# Designing an antibody Fv against the MI domain of eIF4G2

The target is the MI domain of human eukaryotic translation initiation factor 4 gamma 2. The binding site is mostly helical, with a short stretch of loop, and mixes charged, polar and hydrophobic side chains.

Target sequence: ELLKLTETVVTEYLNSGNANEAVNGVREMRAPKHFLPEMLSKVIILSLDRSDEDKEKASSLISLLKQEGIATSDNFMQAFLNVLDQCPKLEVDIPLVKSYLAQFAARAIISELVSISELAQPLE

Starting Fv, VH and VL: VH: EVQLVQSGAEVKKPGSSVKVSCKASGYNALYIPIHWVRQAPGQGLEWIGEILLKSASTKYNQKFKDRATLTVDKSTSTAYMELSSLRSEDTAVYYCARPYGFLLYEGFAVWGQGTLVTVSS VL: DIQMTQSPSSVSASVGDRVTITCKASQSVYDFLAWYQQKPGKSPKLLIYKTSNLASGVPSRFSDSGSGTDFTLTISSLQPEDFATYFCQQLYSDSLTFGGGTKVEIK

The predicted pose of the binder on its target:
Amino acid sequence: ELLKLTETVVTEYLNSGNANEAVNGVREMRAPKHFLPEMLSKVIILSLDRSDEDKEKASSLISLLKQEGIATSDNFMQAFLNVLDQCPKLEVDIPLVKSYLAQFAARAIISELVSISELAQPLE
Amino acid sequence: EVQLVQSGAEVKKPGSSVKVSCKASGYNALYIPIHWVRQAPGQGLEWIGEILLKSASTKYNQKFKDRATLTVDKSTSTAYMELSSLRSEDTAVYYCARPYGFLLYEGFAVWGQGTLVTVSS
Amino acid sequence: DIQMTQSPSSVSASVGDRVTITCKASQSVYDFLAWYQQKPGKSPKLLIYKTSNLASGVPSRFSDSGSGTDFTLTISSLQPEDFATYFCQQLYSDSLTFGGGTKVEIK
């Protein structure tokens, strides 16, 4: 299943830092474009119980997927809002999830994946 | 509450165009694509395309690519589907639909009420 | 485009009957399949999404199975409100497609 493949690719990337191998793994999934919001959601979620450095690696992968033409800014926004909607459930195990998501948003702005105006309304 | 409200029924002549509106409610409306689906009398469902209100990004079923145009008015959260060069075969109920959340694979949980378009001489 | 073939086109059944509807895809759609119920004059209603996930408010007598190309919808004990037309839909490809429908009628 595509979600299981995503978990494998992302987990190996967060452990190794090998960005080229991660991008190749994503390409080999041959996932439809409609799966990208779910894939990016999983990249964010899998990093939440990991180190700050691994969360930065997760942000870097998302930016690289955009650079490679695999993902779009719209895909990131959909994924980010999808994870934000899950915060009540995620907070049970990850109390700082809202803070971590704010950091994901900040890194996305810095890398020009999204603009400040695109994020301001959903974040309130 | 998440709702999709469509414009009223239309009667059109062959060769003309029709433009159906779909007003979306809820703050997430800009970030979740609106899909268009039609159903000819006694027939199944046929996907026409989708549009994301935020970016106006579109995808089309190749069957309709040359005749269908999807547009948005972001300020009113309204999507539009225009079908040109109408034929009698285009007589159908036209629906807008979307997932409840941000993932398409959750299926179309929200549908408009449908707009009957009748094409007759 | 991925073609979705539903069978049967119609079925006559009585209240309490078990009803099974099949849907076949022309190529693998993995588990990205949804089922809808439609009553005359009404919009379709989502029953099941991403195979095996019941939509909110859908009774547990509805279930599905399958992956890849072969899928089934089962109504374990047909109720009066279940007489309707049912459609499958693949959500895998960039061009979404529906099955032709199965009408469940009173015997």

All structures are computed, and so is every verdict on whether binding gets stronger, weaker or stays the same; nothing is measured. Numbering runs sequentially along each chain, without an antibody numbering scheme. Binder residues carry VH or VL, and all others belong to the target. Each design is made from, and compared with, the template, meaning the best design so far.

## Design 1

What does VH Y31V, in CDR-H1, do to binding?

Prediction: The design ranks lower, and the template stays. The tyrosine lies against target M77, L81 and P122 and hydrogen-bonds to the E118 backbone. Valine retains L81, P122 and a backbone hydrogen bond to Q78, but no longer reaches M77 or E118. Its shorter reach probably accounts for the loss, although contacts also shift elsewhere.

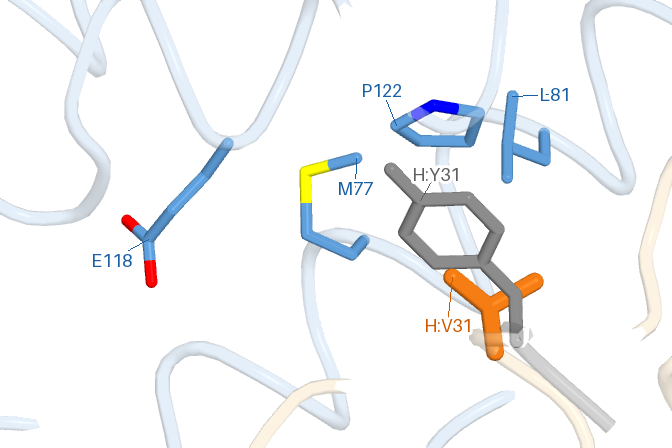
VH Y31V, with the old side chain in gray, the new one in orange and target M77, L81, E118 and P122 in blue. Here and below, any dashes link polar atoms that lie close in one sampled model; the text counts only contacts that most of the models share.

## Design 2

How do VH L53P and VH K54G in CDR-H2 fare with VL A55L in CDR-L2?

Prediction: The ranking is about the same, and the template is kept. Glycine removes the salt bridge from VH K54 to target E118, while the other positions make no lasting target contact. The bridge may be dispensable, or offset by new packing such as VH L30 against Q121.

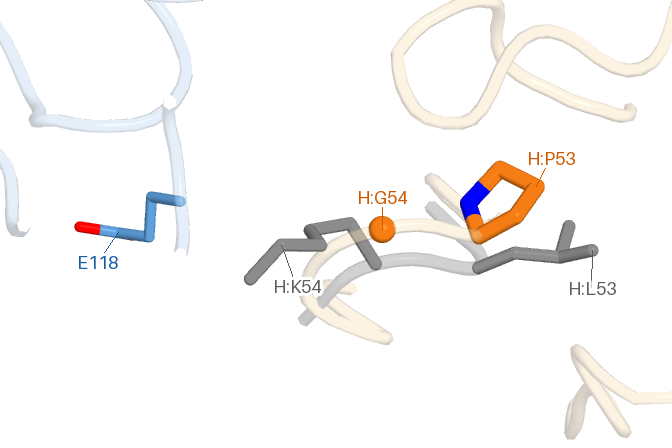
VH K54G and VH L53P, shown with target E118.

## Design 3

What follows from VH E50T and VH K59Y in CDR-H2, plus VH L104Q in CDR-H3?

Prediction: The modelled interface deteriorates sharply. Threonine loses the hydrogen bond from VH E50 to target H34, and polar glutamine replaces the leucine resting on that histidine. Glutamine bonds to H34 and the tyrosine packs against K33, apparently without compensating. The altered surroundings of H34 are a likely cause, but no replacement is isolated.

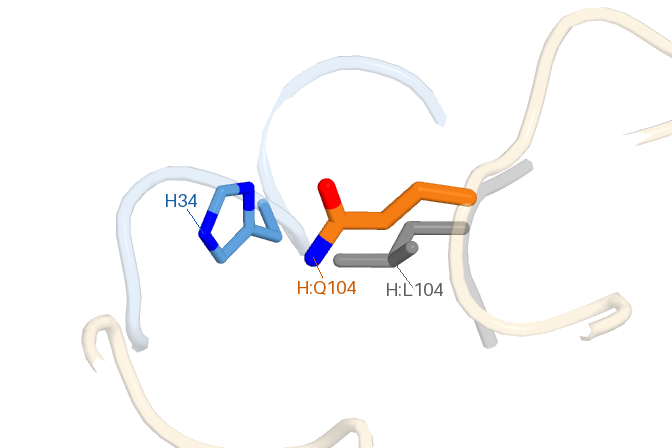
VH L104Q beside target H34.

## Design 4

What happens when VH L52N in CDR-H2 joins VH F102L and VH L103S in CDR-H3?

Prediction: This design ranks far lower. In the template, VH L52 meets target D74, VH F102 covers Q78, L81 and N82, and VH L103 touches P37, E38 and N82. The variant cannot be placed reliably on the target, so its contacts are unknown. It may give up too much hydrophobic surface at once.

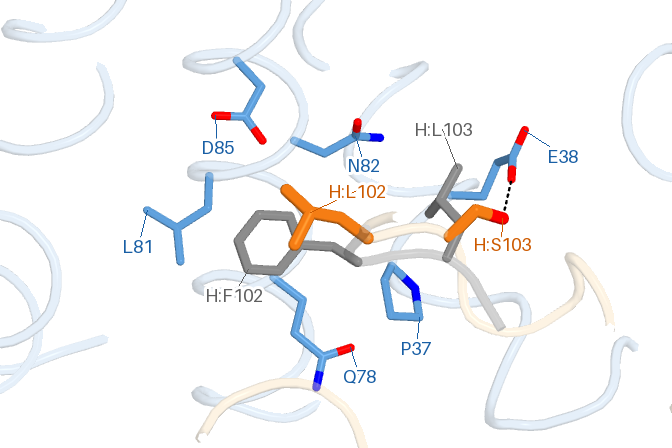
VH F102L and VH L103S, with target P37, E38, Q78, L81 and N82.

## Design 5

What is the effect of VH L52I with VH L103N?

Prediction: The pair is predicted to be advantageous, and this design becomes the template. Isoleucine preserves the packing against target D74. Asparagine gives up the leucine's packing and only grazes E38 and N82. Elsewhere, VH L104 gains P37, VL Y92 hydrogen-bonds to the R30 backbone and VL D94 meets K33, while the salt bridge from VL K50 to E38 disappears. The benefit may come from this resettling, and neither replacement can be credited alone.

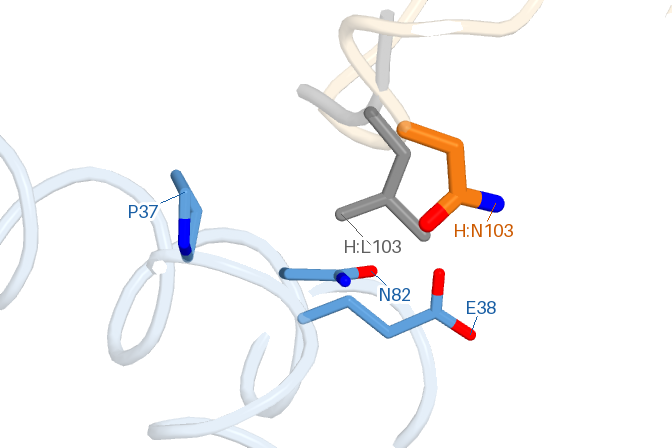
VH L103N with target P37, E38 and N82.

## Design 6

How does the interface respond to VL L91D in CDR-L3?

Prediction: The modelled interface improves, and the replacement is carried forward. Leucine hardly reaches target H34, whereas aspartate both packs against it and forms a hydrogen bond. A carboxylate is a good acceptor for a histidine ring NH, which plausibly outweighs the lost contact between VL L96 and H34.

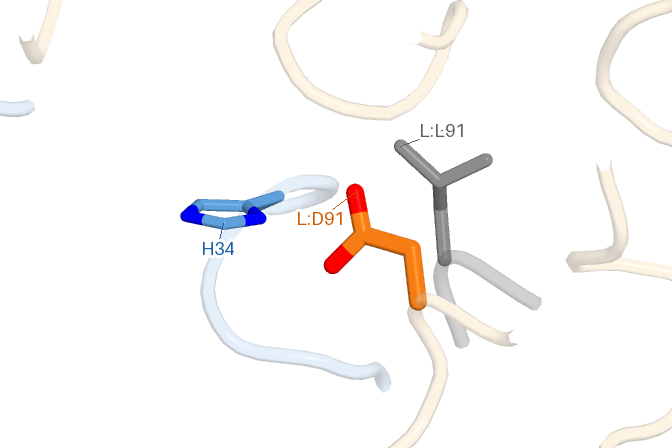
VL L91D beside target H34.

## Design 7

What do VH K59W, VH F102T and, in CDR-L3, VL D94Y do together?

Prediction: They are predicted to be tolerated, but are not adopted. Tryptophan and tyrosine both give up packing against target K33, though the tyrosine keeps a backbone hydrogen bond to it. Threonine loses Q78, holds L81 and N82, and adds a hydrogen bond to N82. That bond may help make up for the missing ring.

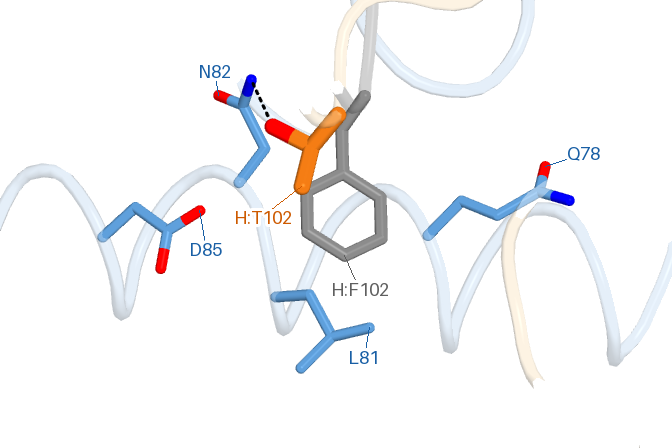
VH F102T with target Q78, L81, N82 and D85.

## Design 8

How does VH F102L fare on its own?

Prediction: It probably ranks lower, so the template is unchanged. Leucine touches target Q78, L81 and N82 just as phenylalanine does, so the contacts do not explain the difference. A flat ring may simply fit this helix face better than a branched chain of leucine's size.

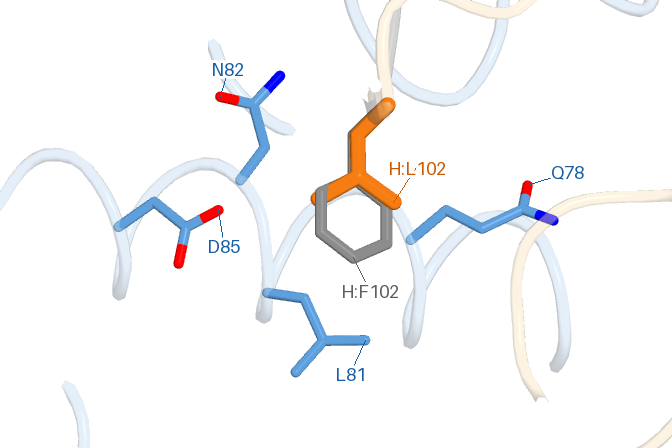
VH F102L with target Q78, L81, N82 and D85.

## Design 9

What comes of VH L104Y, which adds a ring to CDR-H3?

Prediction: Computed affinity falls steeply. Leucine sits against target H34 and P37. Tyrosine keeps P37 but leaves H34 for Q78, hydrogen-bonding to its backbone. VH E50 and VL D91 both lose their bonds to H34, suggesting that the larger side chain disrupts the fit around the histidine.

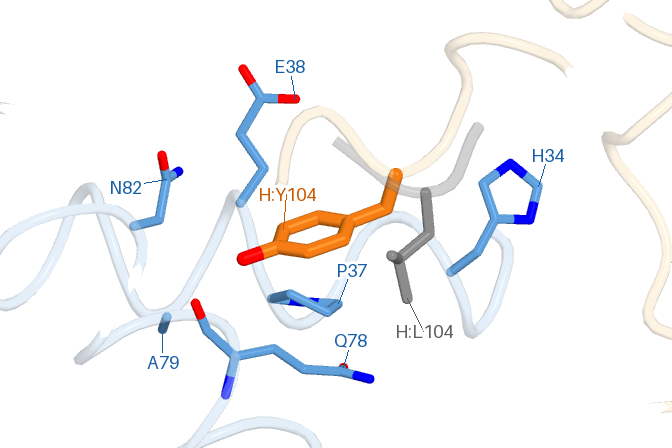
VH L104Y among target H34, P37, E38, Q78, A79 and N82.

## Design 10

What do VH K54G and VL A55L do to the current template?

Prediction: The ranking holds about level, and the template stays. Here the lysine packs against target E118 without a salt bridge. Glycine only brushes Q121, VH L30 gains packing there, and VL L55 makes no stable target contact. As in design 2, the lysine appears to contribute little.

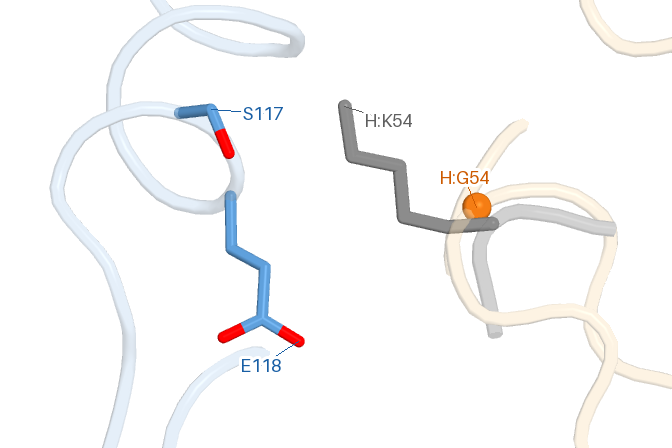
VH K54G with target S117 and E118.

## Design 11

Does exchanging aromatic rings in CDR-L3, with VL Y92W, change the ranking?

Prediction: The design ranks far lower. Tyrosine rests on target P32 and hydrogen-bonds to the R30 backbone. Tryptophan keeps P32 and adds L2, but loses that bond. The bonds from VH E50 to H34 and VH Y27 to D85 also vanish, so the bulkier ring may shift the whole Fv.

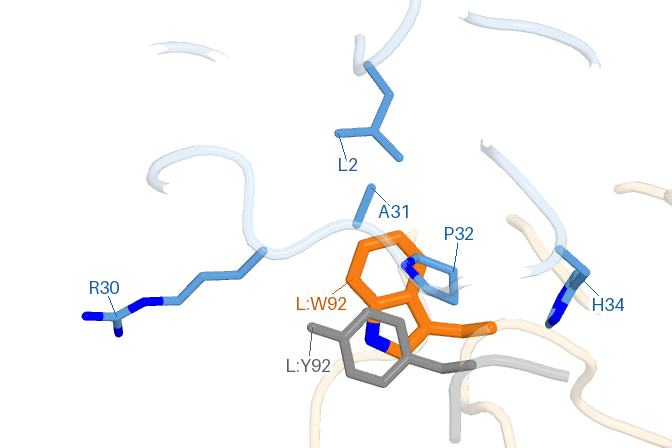
VL Y92W with target L2, R30, A31, P32 and H34.

## Design 12

How does VH Y31F combine with VH I52P?

Prediction: The pair is predicted to be severely damaging. No trustworthy bound arrangement emerges, so new contacts cannot be described. Phenylalanine lacks the hydroxyl with which VH Y31 can bond to the target E118 backbone, and proline may distort CDR-H2 where isoleucine meets D74. Either or both could be responsible.

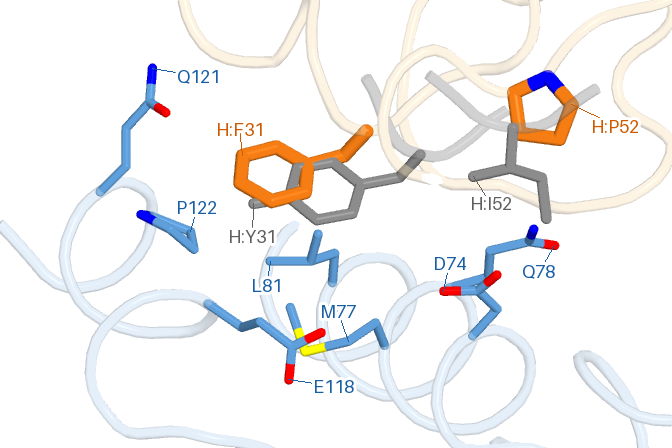
VH Y31F and VH I52P, with target D74, M77, Q78, L81, E118 and P122.

## Design 13

What results from VH F102I together with VL F32Y in CDR-L1?

Prediction: The modelled interface deteriorates greatly. Isoleucine keeps target L81 and N82 but trades Q78 for D85. The VL ring leaves L2 and P32 to touch H34 and hydrogen-bond to E38. Meanwhile VH E50 loses its bond to H34, and VH Y27 lets go of D85. The rearrangement seems costly, though it cannot be assigned to either replacement.

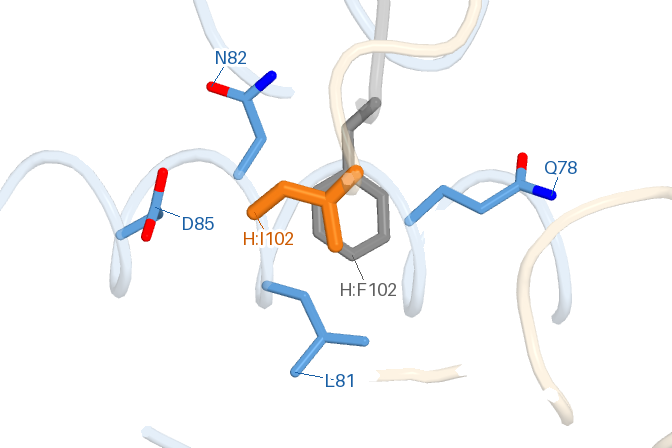
VH F102I with target Q78, L81, N82 and D85.

## Design 14

What does the smaller, polar replacement VH L104T do?

Prediction: Expected affinity falls a long way. Threonine hydrogen-bonds to the backbone of target H34 but loses the leucine's packing against H34 and P37. As with tyrosine, the bonds from VH E50 and VL D91 to H34 disappear. Leucine's shape may hold the histidine where those acids can reach it.

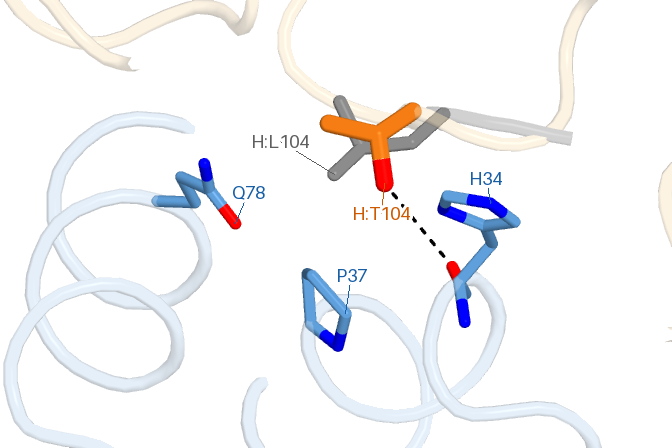
VH L104T with target H34, P37 and Q78.

## Design 15

Where does a design with VH K54L and VH L104S rank?

Prediction: It ranks much lower than the template. The new leucine packs against target E118 as lysine does. Serine, however, loses P37 and scarcely meets H34, and the VH E50 bond to H34 breaks. Design 14 makes the serine the likelier cause, although it is not tested alone.

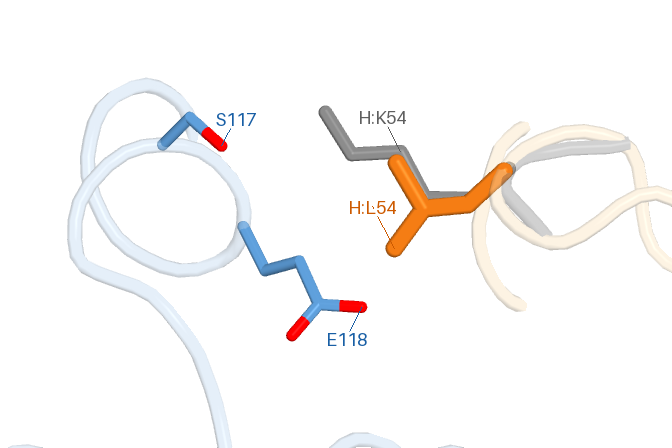
VH K54L with target S117 and E118.

## Design 16

What is the outcome of VH Y27R and VH P33S in CDR-H1, with VH Y105N in CDR-H3?

Prediction: The combination is predicted to be highly damaging. Arginine loses the tyrosine's packing and hydrogen bond with target D85, while serine, like proline, only skims Q78. Asparagine retains H34 and a hydrogen bond to E38, but not the packing against F35 and E38. VL D91 also parts from H34. Removing both aromatic rings is a plausible cause, with their shares unresolved.

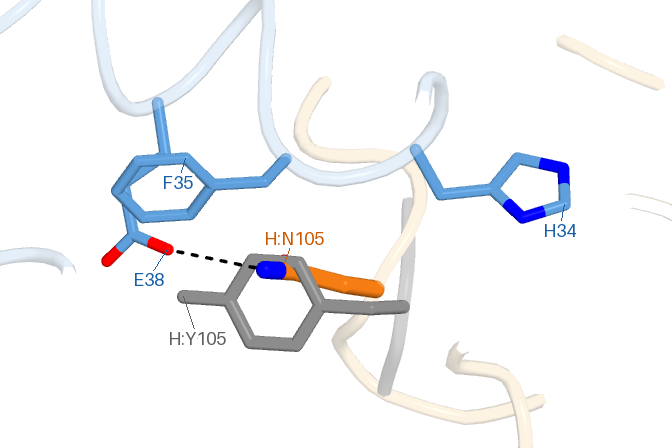
VH Y105N with target H34, F35 and E38.

## Design 17

What happens when VH Y100L, in CDR-H3, accompanies VH K54G and VL A55L?

Prediction: The design ranks slightly higher and becomes the template. Glycine again gives up target E118, and VH L30 gains Q121. Only VH Y100L separates this from design 10, so it seems to supply the small gain in this background. Neither tyrosine nor leucine there contacts the target consistently, leaving the gain unexplained by contacts.

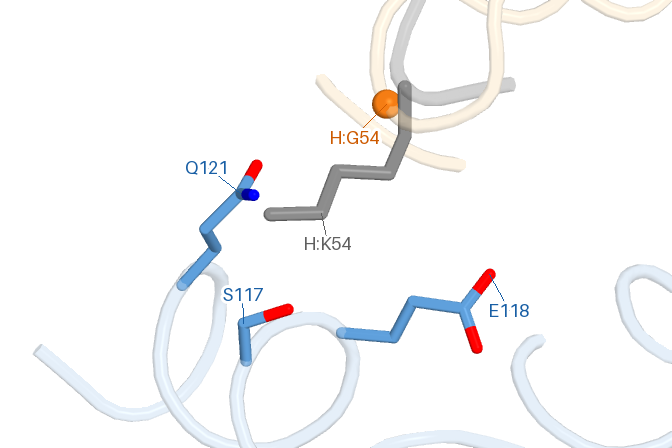
VH K54G with target S117, E118 and Q121.

## Design 18

How do VH H35Y in CDR-H1 and VL D91T and VL Y92F in CDR-L3 act together?

Prediction: Modelled affinity falls, and the template is retained. The VH position goes from slight contact with target H34 to no stable contact. Threonine bonds to H34 through the backbone in place of aspartate's side-chain bond, and VH E50 loses its bond too. Phenylalanine keeps P32 and gains a backbone bond to H34, but lacks the hydroxyl for R30. These lost polar contacts probably contribute jointly.

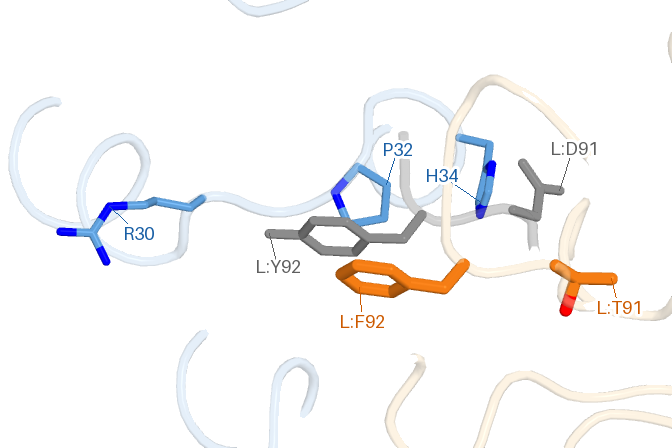
VL Y92F and VL D91T, with target R30, P32 and H34.

## The resulting Fv

Design 17 is the best overall and ranks far higher than the start. It carries VH L52I and VH L103N from design 5, VL L91D from design 6, and its own VH K54G, VH Y100L and VL A55L. Its interface is predicted with confidence.

Final sequence: VH: EVQLVQSGAEVKKPGSSVKVSCKASGYNALYIPIHWVRQAPGQGLEWIGEIILGSASTKYNQKFKDRATLTVDKSTSTAYMELSSLRSEDTAVYYCARPLGFNLYEGFAVWGQGTLVTVSS VL: DIQMTQSPSSVSASVGDRVTITCKASQSVYDFLAWYQQKPGKSPKLLIYKTSNLLSGVPSRFSDSGSGTDFTLTISSLQPEDFATYFCQQDYSDSLTFGGGTKVEIK

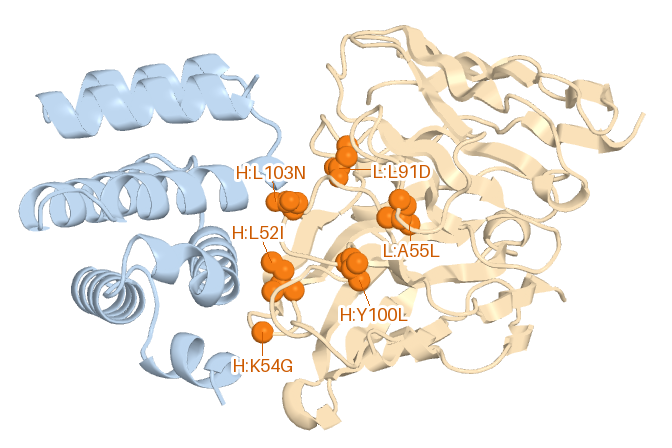
The whole final complex, with the target in pale blue, the binder in pale orange and side chains that differ from the start as orange spheres.

## What this target wants from a binder

The predictions favor surrounding target H34 with both acidic and hydrophobic side chains. VH E50 and VL D91 supply hydrogen bonds, while VH L104 packs against H34 and P37, and VH Y105 spans H34, F35 and E38. Every design that replaces VH L104 ranks far lower, even when it gains a hydrogen bond.

On the neighboring target loop, they favor tyrosine at VL 92, which covers P32 and reaches the R30 backbone. Nearby, VL F32 packs against L2 and P32, and VL D94 forms a salt bridge with K33.

Along the helices, the favored side chains are mostly aromatic: VH Y31 over M77, L81 and P122, VH Y27 at D85, and VH F102 over Q78, L81 and N82, although threonine is tolerated there in one combination. Target D74 takes packing from VH I52 and hydrogen bonds from the small hydroxyls of VH S55 and VH S57. Neither a lysine at VH 54 nor a hydrophobic residue at VH 103 appears necessary.

The predictions argue against shrinking VH Y31, enlarging VL Y92, putting a bulky or polar residue at VH 104, or making any replacement that pulls the acidic partners away from target H34.